The target is the sulfur carrier protein ThiS from Bacteroidota: MELTINHTLRNFDVLPKTLEALIAMELPEKKKGIAVALNNRIIPQSFWAETILNNQDSILIITATQGG

The starting binder is an antibody Fv, with heavy (H:) and light (L:) chains each numbered sequentially: VH: QVQLVQSGAEVKKPGSSVKVSCKASGGSFDLSLLHWVRQAPGQGLEYLGYILLGNGATNYNEKFKGRVTITADKSTSTAYMELSSLRSEDTAVYYCAREVYQPNKEDPLYWGQGTMVTVSS VL: DVVMTQSPLSLPVTLGQPASISCRSSQSLLGGNGEQNLYWFQQRPGQSPRRLIYKASNRDSGVPDRFSGSGSGTDFTLKISRVEAEDVGVYYCMQQLLLLVTFGQGTKLEIK

A model of the two together, with the target as the first chain:
């Protein structure tokens, strides 16, 4: 099972089920100022927990400067 | 009903800054991705960057990094774009555009009316 | 940077005739899920832009069916089957593969 994360292929024995689970693995201490796209579509944080990941999904995690 | 209303036209001197507002009424503020785009007179569209209104995450076109700052204030449902160190080539109409996230559908896209910023001595 | 190149840049068309606009990208716009990250916008004189086509071939809500998009990879086309007076304006292709968009130069459609 594999995902592309920030243009890098990553292999998993078992995929994280949701986008929220993946982000928790990748950035365990950061929850704010993050933009996340699944297959080139930005997913709001309130939808991460219900967004199911599939094999070969492409994820972009952007840790940008916080507004304001 | 989703509506974007931008602040009025501005005349600025070179070297100063401008801050354009975009009041985003209707729809869920926290589900919105808000873009800033500009258009110089007689020219094409040029992308500045975005803010994700739910958590304040931003990303900027490299051409404008260091000069552009995009912010939002949830309490007033208003996004802002500030461009510093203005030059005459920054004279343009500045647009905000808002995508509202919808699971399993295309995100509807709404545009502000545009704000003319004129940079002249 | 993804460079978007449109042709023609000026397109005079007789009312009721078809029109075709090409857009080429400097790299493939195919996403990991098989979608084409290419969009078409219309800007009528004095108005804000309006999305016509998303993901290369899908018409946005309220867009007349005389507009159609096609293409894949690096080569894309917007077609208008019968040009009407209200179609006057500038048409832009746009890519959103890398989340920061870039636009084509625009194609000015005029009735001759």
């Amino acid at each position: 099972m594999e995902l592309t994360i920030n243009h890098t292929l990553r292999n998993f024995d078992v995929l994280p089920k949701t986008l929220e689970a993946l982000i928790a693995m990748e950035l365990p201490e950061k929850k704010k100022g993050i933009a996340v796209a699944l297959n080139n579509r930005i997913i709001p944080q309130s939808f991460w927990a219900e967004t199911i990941l599939n094999n070969q999904d492409s994820i972009l995690i952007i840790t940008a400067t916080q507004g304001g | 009903q989703v509506q974007l209303v931008q602040s009025g036209a501005e005349v600025k001197k070179p070297g100063s800054s401008v801050k354009v507002s975009c009041k985003a009424s209707g729809g869920s503020f926290d589900l919105s991705l808000l873009h800033w785009v500009r258009q110089a007179p007689g020219q094409g569209l040029e992308y500045l960057g975005y803010i994700l209104l739910g958590n304040g995450a931003t990303n900027y076109n490299e051409k404008f990094k260091g000069r552009v700052t995009i912010t939002a204030d949830k309490s007033t449902s208003t996004a802002y774009m500030e461009l510093s160190s203005l030059r005459s080539e920054d004279t343009a109409v500045y647009y905000c555009a808002r995508e509202v996230y919808q699971p399993n559908k295309e995100d509807p896209l709404y545009w502000g009316q545009g704000t003319m910023v004129t940079v002249s001595s | 940077d993804v460079v978007m190149t449109q042709s023609p840049l000026s397109l005079p068309v007789t009312l009721g005739q078809p029109a075709s606009i090409s857009c080429r990208s400097s790299q493939s716009l195919l996403g990991g899920n098989g979608e084409q990250n290419l969009y078409w916008f219309q800007q009528r004189p004095g108005q804000s832009p309006r999305r016509l086509i998303y993901k290369a071939s899908n018409r946005d809500s309220g867009v007349p069916d005389r507009f159609s998009g096609s293409g894949s990879g690096t080569d894309f086309t917007l077609k208008i089957s019968r040009v009407e007076a209200e179609d006057v304006g500038v048409y832009y292709c746009m890519q959103q593969l890398l989340l920061l968009v870039t636009f084509g130069q625009g194609t000015k459609l005029e009735i001759k």

Every structure and binding outcome here is computed, and none has been measured.

## H:Y101E and H:D107W

Do H:Y101E and H:D107W together weaken binding? Yes, the prediction is far worse. In the starting CDR-H3 loop, H:Tyr101 lies against the target's Arg41, Ile43, Pro44 and Phe47, while H:Asp107 forms a salt bridge with Arg41. With both replaced, the antibody has no reliable placement, and the blame cannot yet be divided.

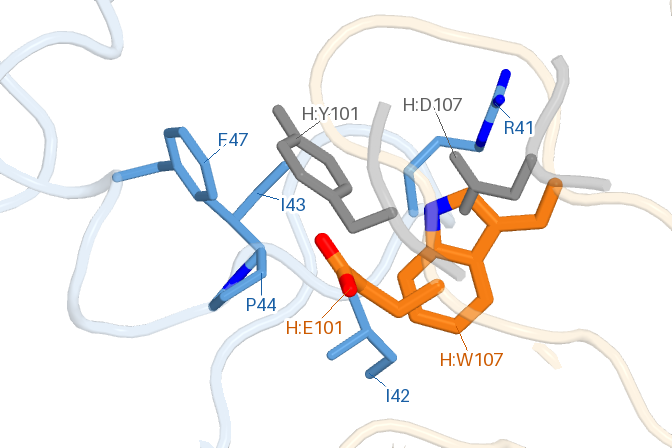
H:Y101E and H:D107W near target Arg41, Pro44 and Phe47, with old side chains gray, new ones orange and target residues blue. Dashes in these pictures mark polar contacts in a single prediction; the text follows the consensus of the predictions, so the two can differ.

## H:Y101P

Would H:Y101P hurt the binder's grip? Yes, it is predicted to weaken binding. Proline lacks tyrosine's reach across the target's Arg41 to Phe47 patch and also constrains the loop backbone. Either could matter, but the modelled complex is too uncertain to say.

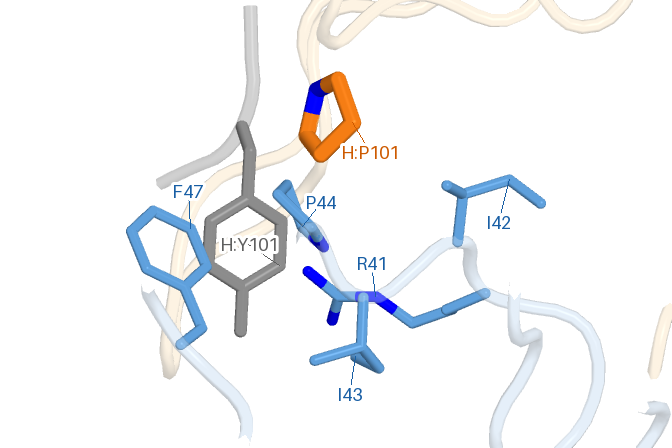
H:Y101P beside target Arg41, Ile43, Pro44 and Phe47.

## H:Y50E

What happens to binding with H:Y50E? It is expected to fall sharply. H:Tyr50 in CDR-H2 rests on target Ile42, and the glutamate design finds no convincing fit. Placing a charge against that greasy side chain is probably costly.

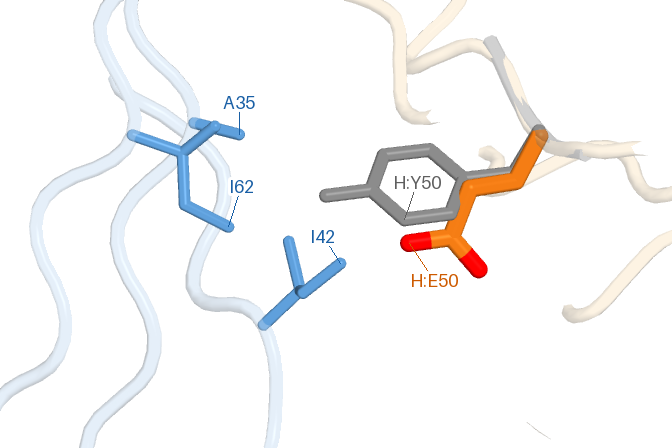
H:Y50E, overlaid on the earlier pose, near target Ala35, Ile42 and Ile62.

## H:D107W

What does H:D107W alone do to predicted binding? Decline, and a large one. Tryptophan cannot replace aspartate's salt bridge to target Arg41, and no dependable pose emerges. Lost charge, added bulk or both may be responsible, even with H:Tyr101 intact.

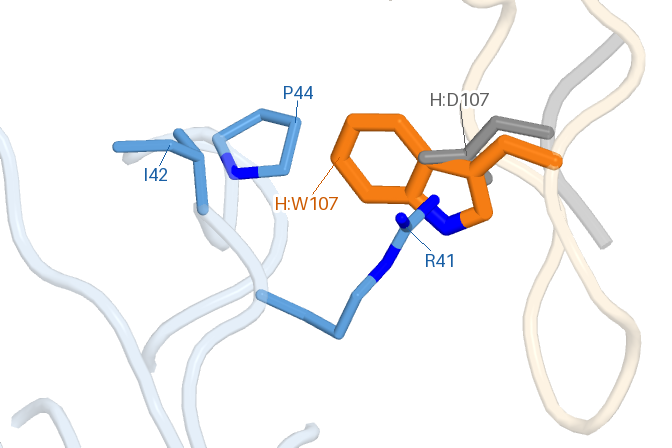
H:D107W with target Arg41, Ile42 and Pro44.

## H:G56K and H:P103F

Do H:G56K and H:P103F weaken binding? No, predicted binding looks unaffected. H:Gly56 in CDR-H2 only brushes target Gln66 and Gly67, and lysine finds no lasting partner. In CDR-H3, H:Phe103 keeps proline's contact with target Phe47 and adds Glu50, while H:Asn55 gains a hydrogen bond to the backbone of target Ile62. The extra contacts bring no clear benefit, so neither edit is kept.

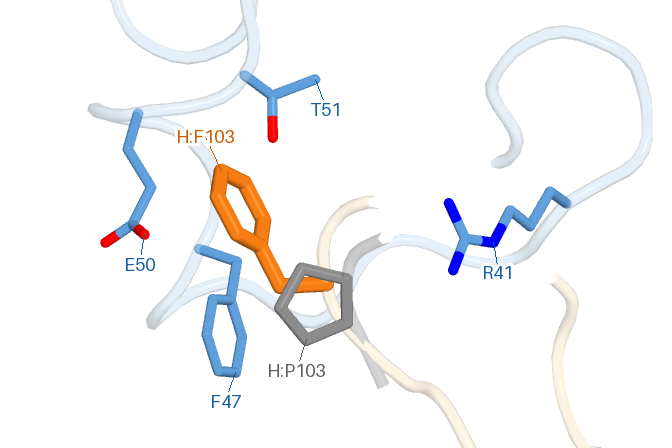
H:P103F near target Phe47 and Glu50.

## H:L31F and L:L99Q

Would H:L31F with L:L99Q loosen the grip? No, modelled binding holds steady. In CDR-H1, H:Phe31 retains leucine's contact with target Phe47 but loses Pro44. In CDR-L3, L:Leu99 sits against target Ala37, Ile42, Leu60 and Ile62, whereas glutamine merely grazes Leu60. The contacts do not explain why this loss is tolerated, and neither edit carries forward.

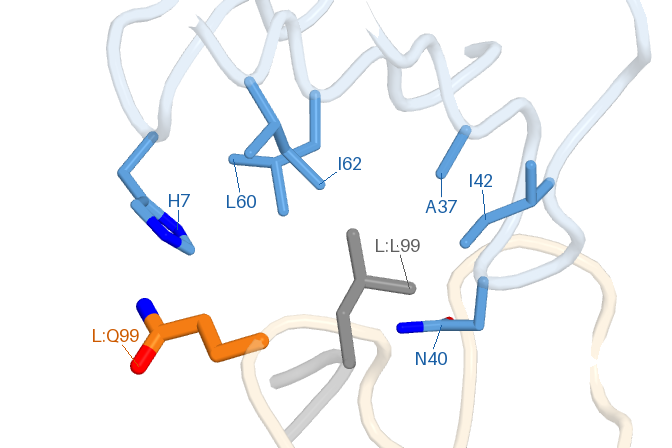
L:L99Q among target Ala37, Ile42, Leu60 and Ile62.

## H:L33I and H:Y101Q

Where does binding go with H:L33I and H:Y101Q? Steeply down, according to the prediction. H:Leu33 in CDR-H1 normally leans on target Ile42, next to the patch covered by H:Tyr101, but the new contacts cannot be trusted. Losing the aromatic ring is a plausible cause, although isoleucine's different branching could contribute.

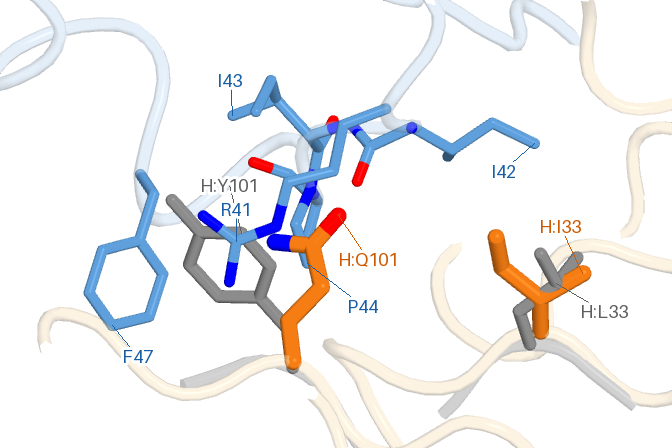
H:Y101Q and H:L33I, overlaid on the earlier pose, near target Ile42, Pro44 and Phe47.

## H:D30S and H:A57E

Which word describes the effect of H:D30S plus H:A57E? Decline: computed binding is much weaker. H:Asp30 has no stable target contact, while H:Ala57 in CDR-H2 fits against target Gly33 and Ala35. A long, charged glutamate may not suit that close approach, though there is no reliable pose to confirm it.

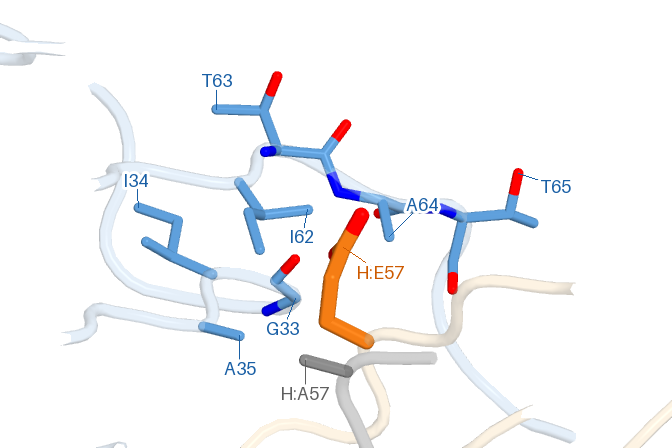
H:A57E, overlaid on the earlier pose, near target Gly33, Ile34 and Ala35.

## H:Y101L

Does H:Y101L weaken binding? Yes, it is predicted to do so severely, and the antibody's placement becomes uncertain. Leucine is hydrophobic, so greasiness alone seems insufficient here. Tyrosine's broad, flat ring probably spans target Arg41, Ile43, Pro44 and Phe47 in a way that a shorter, branched side chain cannot.

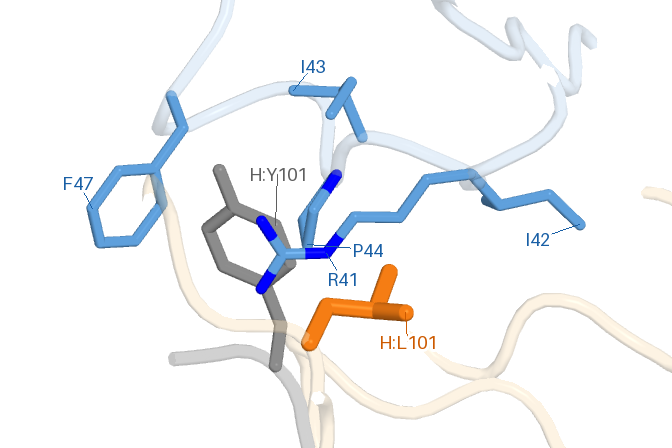
H:Y101L, overlaid on the earlier pose, beside target Arg41, Ile43, Pro44 and Phe47.

## H:D30S

Would H:D30S alone hurt the grip? No, binding is expected to stay level. Neither aspartate nor serine at this CDR-H1 position consistently meets the target, and the edit is left behind. Its neutrality points to H:A57E as the likely problem in the earlier pair.

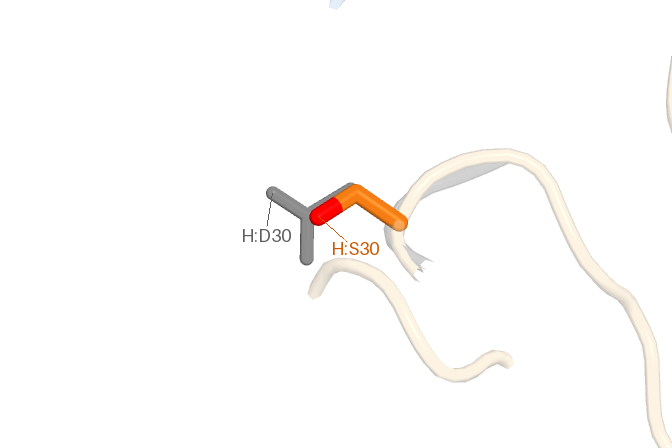
H:D30S, with no target residue close enough to draw.

## L:G32R

What happens to binding with L:G32R? It is predicted to go up. L:Gly32 in CDR-L1 hardly reaches target Gln56. Arginine hydrogen bonds to target Thr4 and the Gln56 backbone, and rests against Ser58. Its length and polar tip appear to engage surface that glycine leaves unused. This becomes the best design so far, and later designs carry L:Arg32.

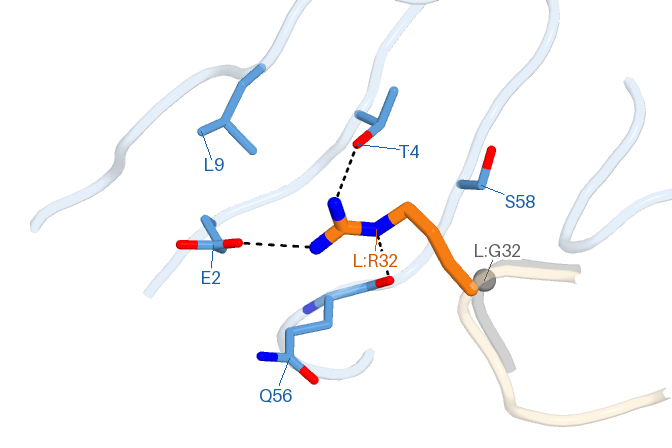
L:G32R with target Glu2, Thr4, Gln56 and Ser58.

## H:L33V and H:Y101Q

What follows from H:L33V with H:Y101Q? Decline, by a wide predicted margin. Valine shortens the side chain facing target Ile42, glutamine removes the ring beside Pro44 and Phe47, and no trustworthy arrangement results. Both designs containing H:Gln101 fare badly, but each also replaces H:Leu33, so the effects remain entangled.

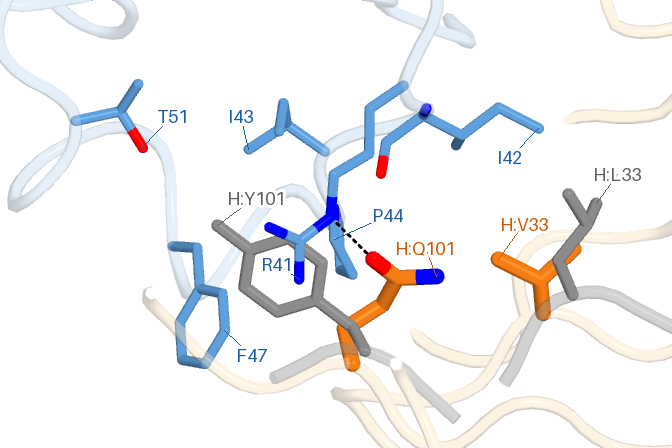
H:Y101Q and H:L33V near target Ile42, Pro44 and Phe47.

## H:L31D and L:L98S

Do H:L31D and L:L98S weaken binding? No, they greatly strengthen it in the prediction. H:Asp31 keeps leucine's contact with target Pro44 but gives up Phe47. In CDR-L3, L:Leu98 skims target His7 and Asn40, and serine skims only Asn40.

The antibody also shifts. H:Leu52 reaches target Ile62, and H:Asn55 settles against Gly33, moving its hydrogen bond from the target's Ile34 backbone to that of Gly33. H:Tyr50 leaves target Ile42, and H:Ala57 leaves target Ile34. Smaller polar residues may permit a better overall seating, though neither edit can take sole credit. Both join L:Arg32 in the best design so far.

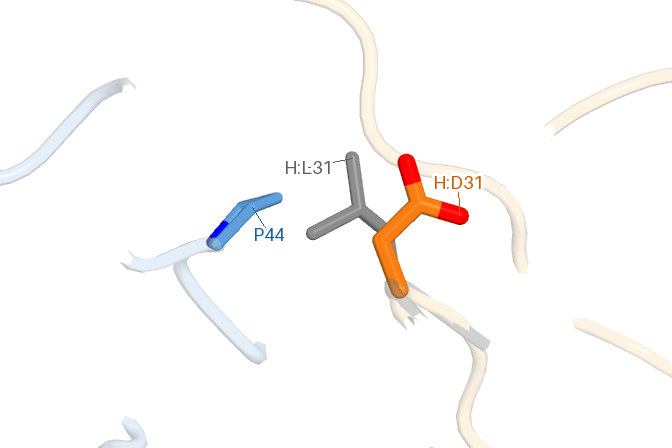
H:L31D beside target Pro44, with the old binder overlaid on the new pose.

## H:N104R and H:K105R

Would H:N104R and H:K105R hurt the grip? No, computed binding stays about the same. In CDR-H3, H:Asn104 has only a glancing contact with target Arg41, and its replacement makes no regular contact. H:Arg105 preserves lysine's backbone hydrogen bond to Arg41, which presumably depends little on the side chain. Neither edit is retained.

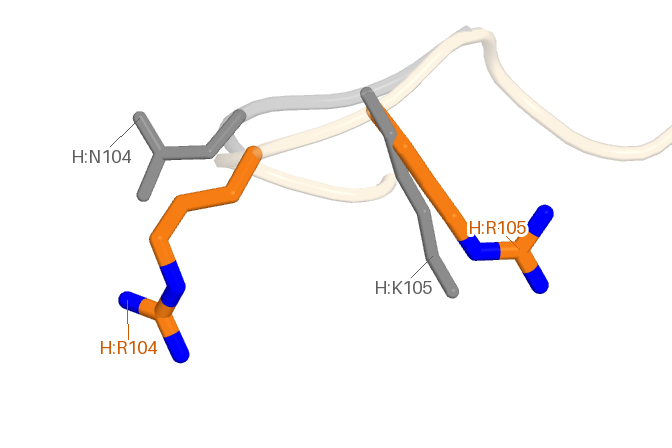
H:K105R and H:N104R, with no target residue near enough to draw.

## H:Y101E

How does binding respond to H:Y101E alone? It is expected to drop far below that of the best design so far. Glutamate touches target Ile42 and Pro44 but loses tyrosine's contacts with Arg41, Ile43 and Phe47. An acid near arginine might look attractive, yet no salt bridge from it appears to make up for the missing ring.

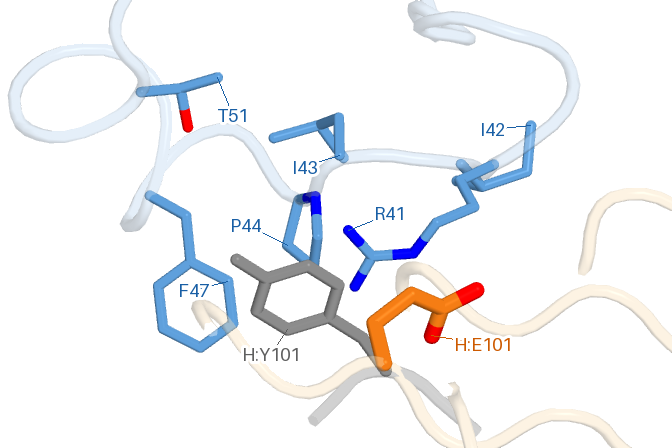
H:Y101E with target Arg41, Ile42, Pro44 and Phe47.

## H:Y101F and L:N37S

What verdict sums up H:Y101F with L:N37S? Decline, and the predicted loss is large. Phenylalanine keeps tyrosine's packing partners, and L:Ser37 in CDR-L1 just brushes target Asn40, as asparagine does. The pose moves, however. H:Asp31 trades target Pro44 for Phe47 and a hydrogen bond to Ser46, and H:Tyr50 returns to target Ile42. H:Leu52 loses target Ile62, and H:Asn55 loses its bond to target Gly33. The missing hydroxyl, the light-chain edit or both could be behind this.

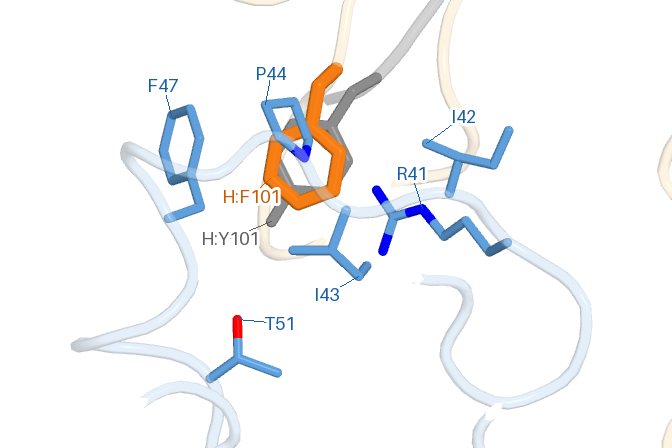
H:Y101F beside target Arg41, Ile43, Pro44 and Phe47.

## H:L33Y and L:L99F

Do H:L33Y and L:L99F weaken binding? Yes, modelled binding is far poorer. Locally, both look appealing: H:Tyr33 stays on target Ile42 and adds a hydrogen bond to its backbone, while L:Phe99 adds target Ala37, Ile42 and Ile62 to leucine's current partners, Asn40 and Leu60. But the antibody shifts, again breaking the links from H:Asp31 to target Pro44 and H:Leu52 to target Ile62, along with H:Asn55's bond to target Gly33. The larger rings may force a less favorable fit overall.

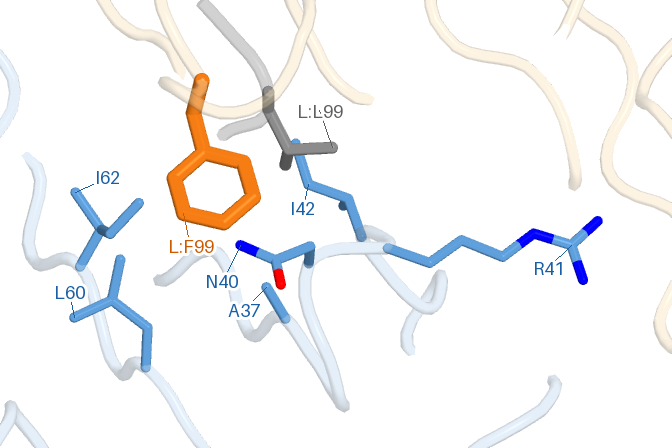
L:L99F near target Ala37, Asn40, Ile42, Leu60 and Ile62, with the old binder overlaid on the new pose.

## L:S98R

Would L:S98R hurt the grip? Yes, weaker binding is predicted. Serine lightly touches target Asn40, while arginine finds no steady partner. As the pose shifts, H:Asp31 gains target Ser46 and Phe47 and H:Tyr50 regains Ile42, but H:Leu52 leaves target Ile62 and H:Asn55 leaves Gly33. A residue with almost no direct contact seems able to influence how the whole antibody sits.

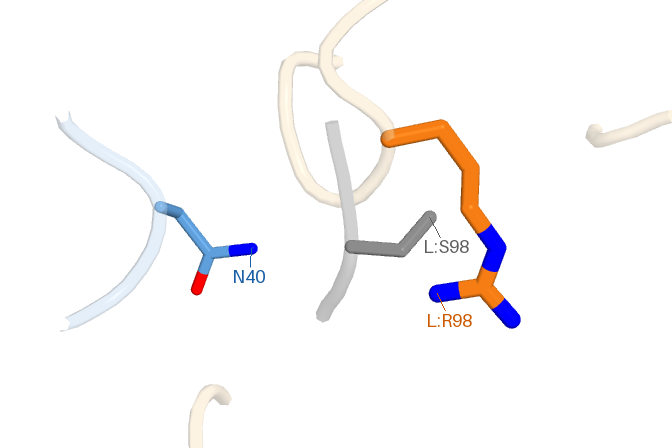
L:S98R beside target Asn40.

## What ThiS wants from a binder

The best design overall carries H:L31D, L:G32R and L:L98S: VH: QVQLVQSGAEVKKPGSSVKVSCKASGGSFDDSLLHWVRQAPGQGLEYLGYILLGNGATNYNEKFKGRVTITADKSTSTAYMELSSLRSEDTAVYYCAREVYQPNKEDPLYWGQGTMVTVSS VL: DVVMTQSPLSLPVTLGQPASISCRSSQSLLGRNGEQNLYWFQQRPGQSPRRLIYKASNRDSGVPDRFSGSGSGTDFTLKISRVEAEDVGVYYCMQQLSLLVTFGQGTKLEIK

It is predicted to bind far better than the start, with moderate confidence in the modelled interface.

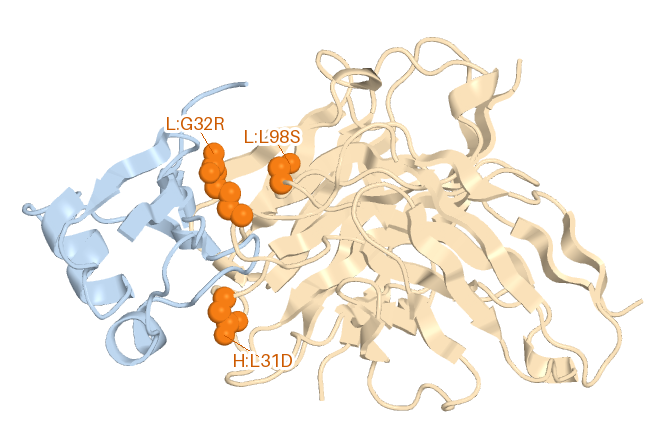
The whole final complex, with the target pale blue, the binder pale orange and side chains that differ from the start as orange spheres.

The predictions favor a binder centered on the target's Asn40 to Phe47 stretch. They prefer tyrosine at H:101, where proline, leucine and glutamate each lose ground, and aspartate at H:107 to pair with target Arg41. H:Leu33 and H:Leu52 supply hydrophobic cover for target Ile42. Backbone hydrogen bonds tie H:Gln102 and H:Lys105 to target Arg41, and L:Gln96 and L:Leu97 to target Asn40.

Around that core, they favor arginine at L:32, which forms a salt bridge with target Glu2 in the final model, and the small polar pair H:Asp31 and L:Ser98. The preferred pose puts H:Leu52 against target Ile62 and H:Asn55 on the backbone of target Gly33.

They argue against glutamate at H:50 and probably H:57, tryptophan at H:107, arginine at L:98, and aromatic rings at H:33 and L:99 together. For predicted binding, richer local contacts are no guarantee of improvement, especially when the rest of the antibody moves with them.